# Mutations in a nanobody designed against lumazine-binding protein

The target is lumazine-binding protein from Micrococcales.

Target sequence: MSEAAAVEAAVQQYVDGCKAADADAVRDAFDENSVMWGYLGPDYVTMTGAEFAANVVATAEPSGPEYSFEIHGITVTGDVAHAVLDERGFLGADFRNHFGLVKRDGAWRITSKVFTTV

Starting nanobody, numbered sequentially along the chain: QVQLVETGGGLVQAGGSLRLSCVASGGTFIILFLGWFRQAPGKERDFVAGIIGIINYTYYQDSVKGRFTISRDNAKNTVYLQMNSLKPEDTAVYYCKAFLTDLDGNKKKKKVWGRGTLVTVSS

The structures and binding effects described here, however plausible, are computed rather than measured.

## Phe33Val

The binder's Phe33, in CDR1, rests against Thr59 in a target helix. Phe33Val is predicted to weaken binding severely, so the starting design is retained. The variant has no reliably modelled pose, perhaps because valine is too short to replace the ring's packing.

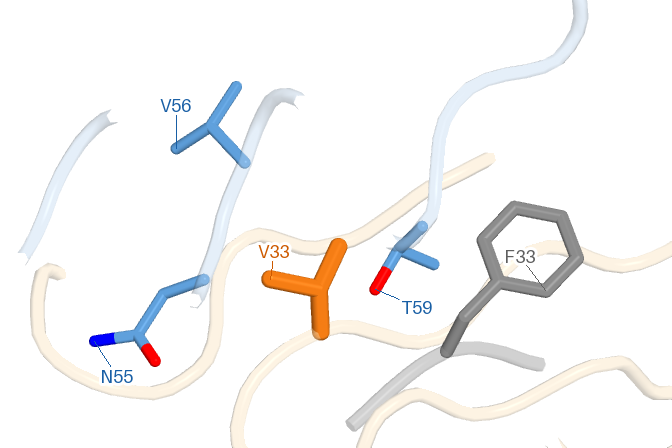
Phe33Val near target Asn55, Val56 and Thr59, with the old side chain gray, the new one orange and target residues blue. These views use one predicted model apiece and draw its polar contacts as dashes; the text counts only contacts that most of the models share.

## Phe99Val and Lys107Asp

In the binder's CDR3, Phe99 touches target Ala58 and Thr59, while Lys107 makes no steady contact. In predicted binding, Phe99Val with Lys107Asp improves on the starting design, and both mutations are carried forward. Val99 retains only the Thr59 contact, and Asp107 finds no partner. The contacts do not explain the gain, and neither mutation can be credited alone.

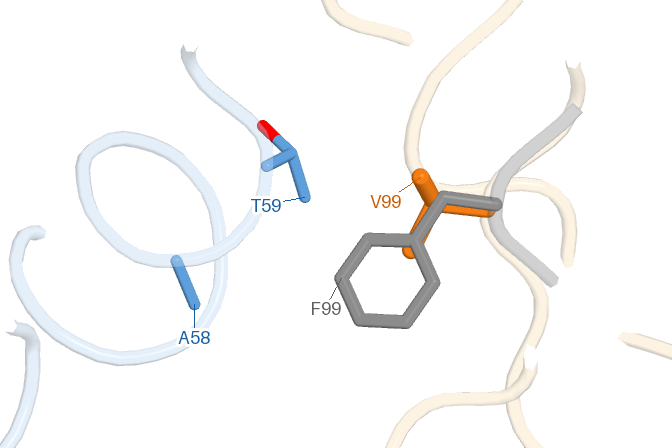
Phe99Val beside target Ala58 and Thr59.

## Ile30Asp

Ile30Asp introduces a charge at a CDR1 position without lasting target contact. The computed verdict is a roughly equivalent binder, and the mutation is not adopted. Aspartate also stays out of the interface, which probably explains the tolerance.

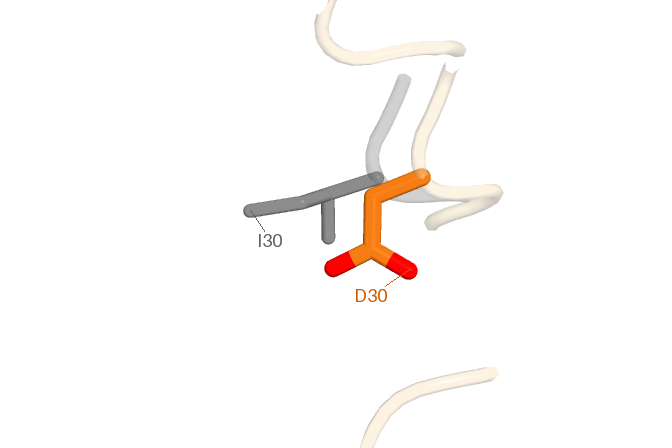
Ile30Asp, with no target residue near enough to draw.

## Leu32Pro and Lys97Ala

The binder's Leu32, in CDR1, contacts target Thr59, and its Lys97, in CDR3, forms a salt bridge with target Glu61. If tested, Leu32Pro with Lys97Ala is expected to fall far behind the best design so far. No dependable pose emerges. Alanine cannot form the salt bridge and proline may distort CDR1, so either could be responsible.

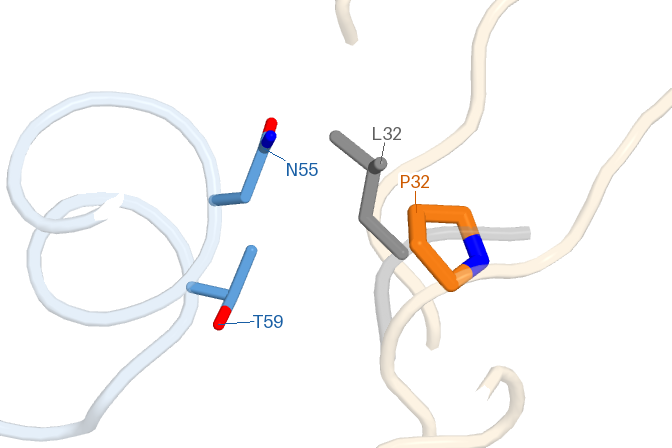
Leu32Pro near target Asn55 and Thr59, with the variant overlaid on the earlier pose.

## Val99Leu

The binder's Val99 lies against target Thr59. Val99Leu gives a greatly compromised predicted affinity, and valine stays. The binder can no longer be placed with confidence. Since the larger phenylalanine is accommodated in the starting design, side-chain shape may matter more here than size.

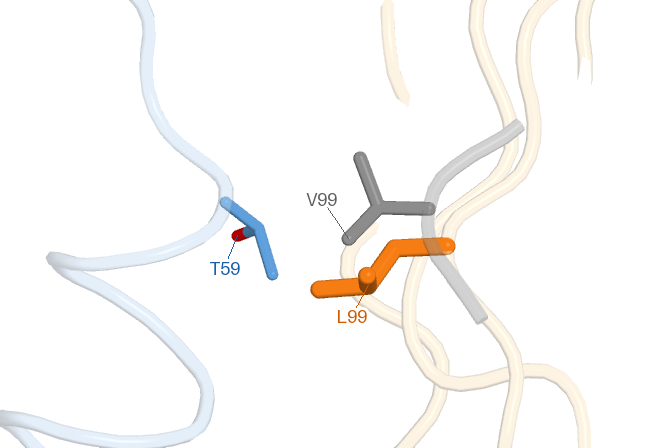
Val99Leu beside target Thr59.

## Ile54Phe

In CDR2, Ile54 touches the target's helical Asn55. Ile54Phe is predicted to strengthen binding and is carried forward. Phe54 keeps that contact and adds target Met47, on a strand, and Glu51, in the helix. The broad ring probably helps by burying surface across both elements.

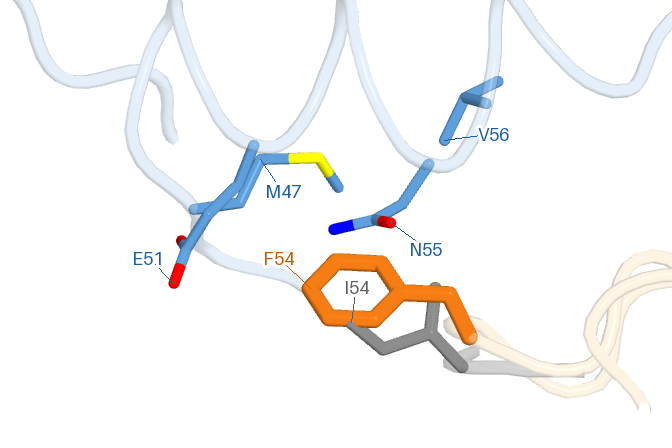
Ile54Phe among target Met47, Glu51, Asn55 and Val56.

## Lys109Ile

Lys109, in CDR3, only grazes target Ala54 and Asn55. In modelled binding, Lys109Ile is a large step backward from the best design so far. Isoleucine makes no steady contact. Lysine's reach or charge may matter, but such light contacts do not account for the size of the loss.

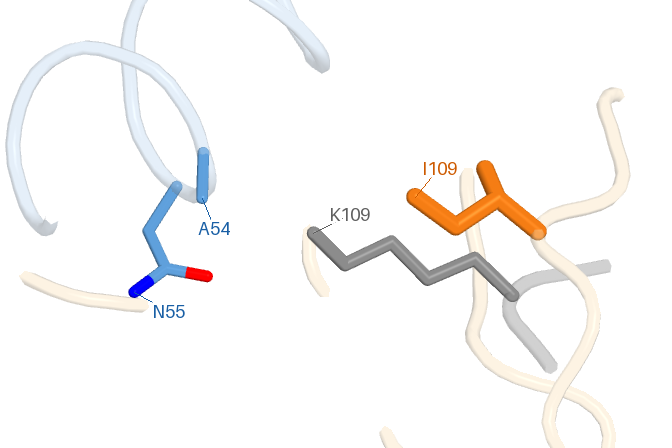
Lys109Ile near target Ala54 and Asn55.

## Ile55Trp and Tyr57Trp

In CDR2, Ile55 and Tyr57 both touch target Leu40. Tyr57 also lies against target Leu91 and hydrogen-bonds to its backbone. For Ile55Trp with Tyr57Trp, the computed verdict is an impaired binder, and neither is kept.

Trp55 reaches target Leu40, Met47, Phe52, Val56 and Leu91, while Trp57 touches target Leu40 and Ala93 and preserves the hydrogen bond. In the binder's framework, Phe47 now meets target Glu61, and Asp62 approaches the like-charged target Glu66. Repulsion or crowding may outweigh the added packing.

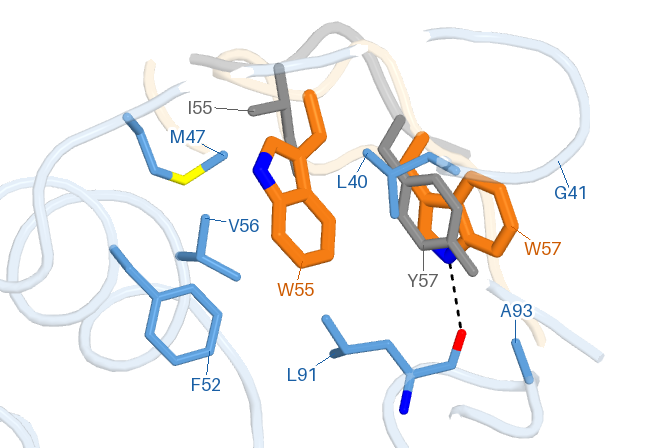
Ile55Trp and Tyr57Trp among target residues including Leu40, Met47, Phe52, Val56, Leu91 and Ala93.

## Leu34Trp and Lys109Leu

The binder's Leu34, in CDR1, has no steady target contact, while its Lys109 brushes target Ala54 and Asn55. In a test, Leu34Trp with Lys109Leu is expected to trail the best design so far by a wide margin. The pose becomes uncertain. This fits a preference for lysine at position 109, although tryptophan could also disturb the nanobody's own packing.

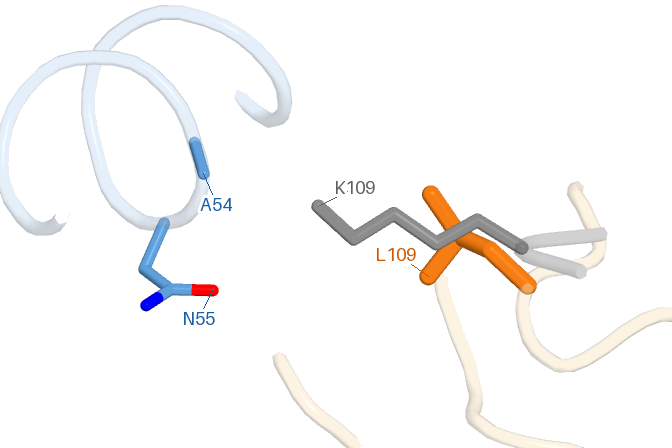
Lys109Leu near target Ala54 and Asn55, with the variant overlaid on the earlier pose.

## Ile55Val and Lys110Val

The binder's Ile55 sits against target Leu40, whereas Lys110, in CDR3, has no regular partner. Ile55Val with Lys110Val gives an improved predicted affinity, and both are carried forward. Val55 still touches Leu40, and Val110 remains outside the interface. These unchanged contacts reveal neither the reason nor the mutation responsible.

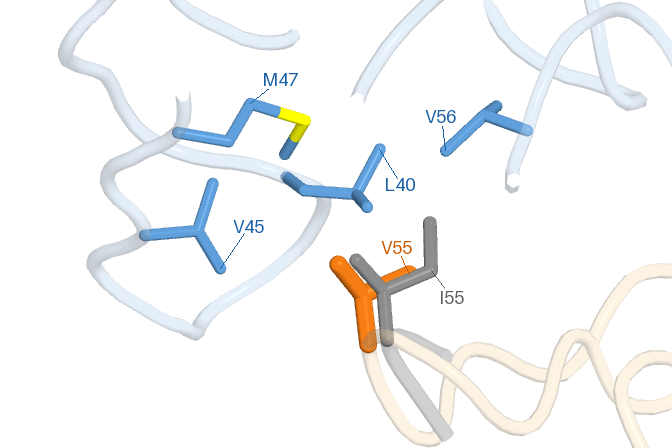
Ile55Val near target Leu40, Val45, Met47 and Val56.

## Phe33Arg and Phe54Gln

The binder's Phe33 covers target Thr59, and its Phe54 spans target Met47, Glu51 and Asn55. Phe33Arg with Phe54Gln is predicted to weaken binding sharply, and both rings are retained. The variant yields no trustworthy pose. Flexible polar side chains probably substitute poorly for aromatic packing, although the two effects cannot be separated.

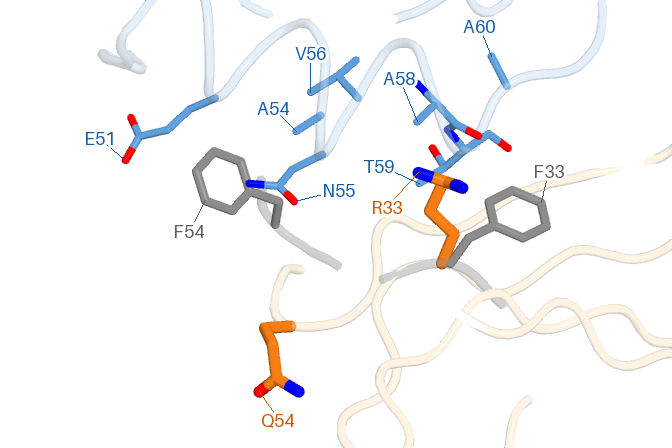
Phe33Arg and Phe54Gln overlaid on the earlier pose, near target residues including Glu51, Asn55 and Thr59.

## Gly105Asp

Gly105, in CDR3, makes no sustained target contact. In predicted binding, Gly105Asp is neither a clear gain nor a clear loss, and glycine stays. Asp105 likewise finds no partner, suggesting that this part of the loop contributes little to recognition.

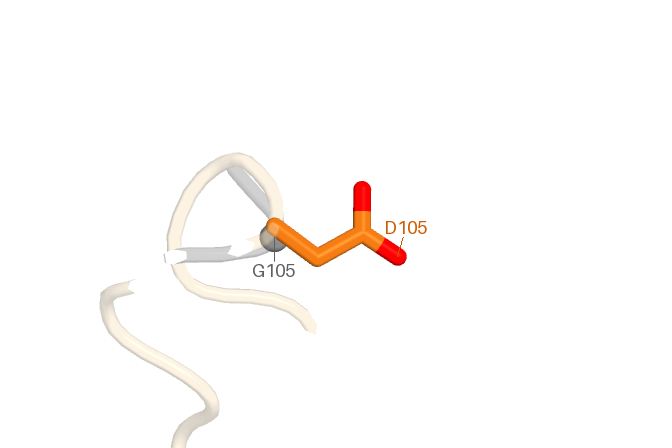
Gly105Asp, with no target residue close enough to show.

## Phe33Asn and Lys97Gly

Phe33Asn and Lys97Gly replace the binder's ring on target Thr59 and its salt bridge to target Glu61. The computed verdict is a severely impaired binder, and the pair is discarded. No convincing pose is found. The loss agrees with earlier variants at both positions, although none isolates Lys97.

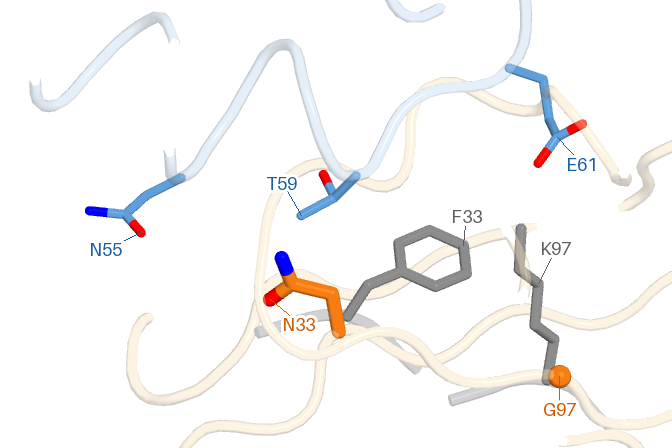
Phe33Asn and Lys97Gly overlaid on the earlier pose, near target Asn55, Thr59 and Glu61.

## Val55Gly and Tyr57Arg

The binder's Val55 and Tyr57 share target Leu40, and Tyr57 also engages target Leu91 through packing and a backbone hydrogen bond. If tested, Val55Gly with Tyr57Arg is expected to finish far behind the best design so far. The modelled placement is unreliable. Removing one side chain and putting a charge beside two leucines probably leaves this hydrophobic patch poorly matched.

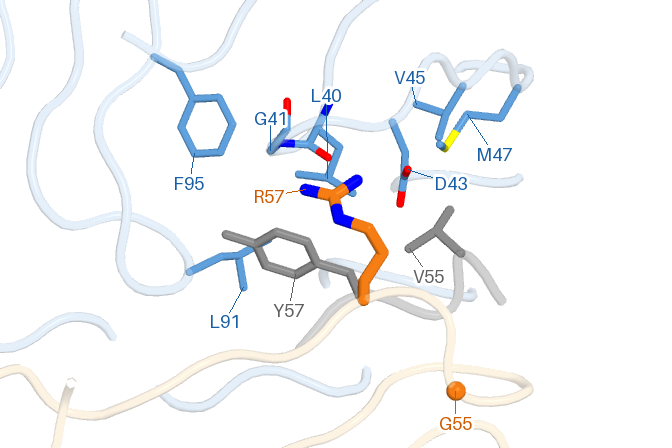
Val55Gly and Tyr57Arg overlaid on the earlier pose, near target residues including Leu40, Met47 and Leu91.

## Gly53Ile

Gly53, in CDR2, has no steady target contact. Introducing Gly53Ile improves the predicted affinity, and the mutation is carried forward. Ile53 makes no lasting contact either, but the binder's Lys109 now rests on target Ala58. The benefit may be indirect, with isoleucine restricting the loop's flexibility or adjusting how the binder sits.

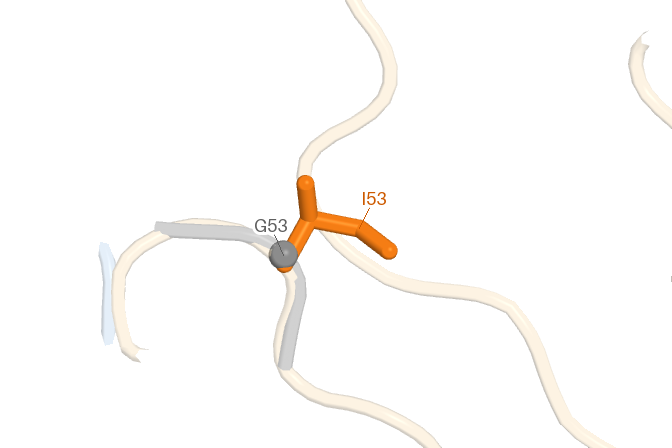
Gly53Ile, with no target residue near enough to draw.

## Tyr57Leu

The binder's Tyr57 contacts target Leu40 and Leu91 and hydrogen-bonds to the latter's backbone. Tyr57Leu is predicted to weaken binding greatly and is not kept. Leu57 touches both leucines but loses the bond, while binder Phe47 and Val55 gain contacts with target Glu61 and Val56, respectively. Hydrophobic contact alone appears insufficient here.

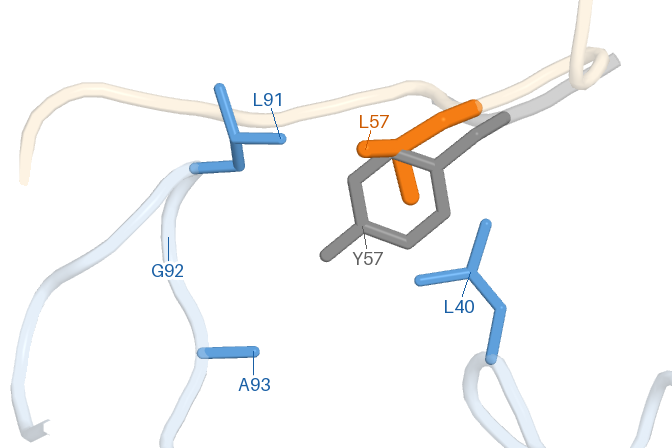
Tyr57Leu beside target Leu40, Leu91, Gly92 and Ala93.

## Tyr57Phe

Tyr57Phe removes only the hydroxyl from the binder's ring against target Leu40 and Leu91. In predicted binding, it is a step backward from the best design so far. Phe57 keeps the packing but loses the hydrogen bond. New contacts from binder Leu32, Phe47 and Val55 to target Thr59, Glu61 and Val56, respectively, do not compensate. The loss is milder than with leucine, suggesting that both ring and hydroxyl contribute.

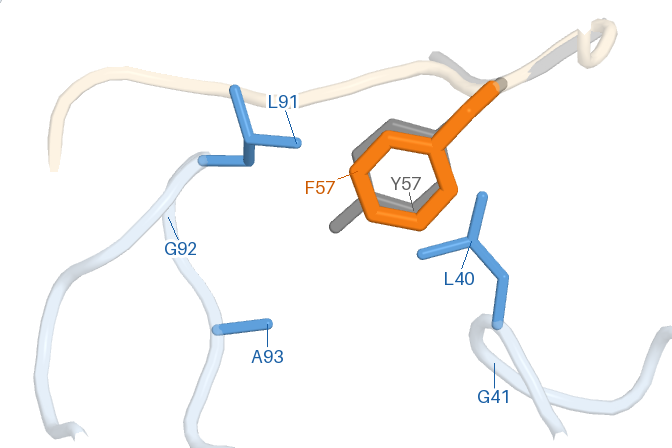
Tyr57Phe beside target Leu40, Gly41, Leu91, Gly92 and Ala93.

## The final design and the target's preferences

The best design overall combines Gly53Ile, Ile54Phe, Ile55Val, Phe99Val, Lys107Asp and Lys110Val. Its interface is confidently modelled, and it is predicted to bind far better than the starting nanobody.

Final sequence: QVQLVETGGGLVQAGGSLRLSCVASGGTFIILFLGWFRQAPGKERDFVAGIIIFVNYTYYQDSVKGRFTISRDNAKNTVYLQMNSLKPEDTAVYYCKAVLTDLDGNDKKVKVWGRGTLVTVSS

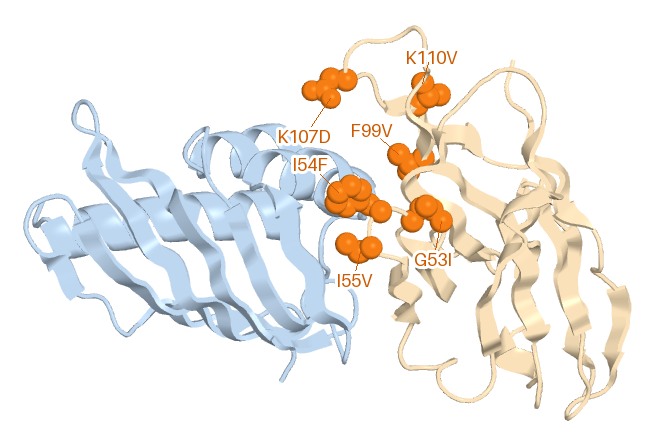
The final complex, with the target pale blue, the binder pale orange and side chains that differ from the start as orange spheres.

The predictions favor aromatic rings against the target's helical surface, with binder Phe33 on Thr59 and binder Phe54 extending from Glu51 and Asn55 to the strand residue Met47. The target's hydrophobic Leu40, Val56 and Leu91 are met by binder Ile52, Val55, Tyr57 and Tyr59. Position 57 fares best with tyrosine, which combines packing with a hydrogen bond to the target backbone. Target Glu61 takes a positive partner, binder Lys97, with packing from framework Phe37.

Elsewhere in the binder, the predictions favor isoleucine over glycine at 53, valine over leucine at 99, and lysine at 109, while aspartate is tolerated at 30 and 105. They argue against small or polar replacements for Phe33, paired tryptophans at 55 and 57, and mutations that sacrifice the Tyr57 hydrogen bond or, less certainly, the Lys97 salt bridge.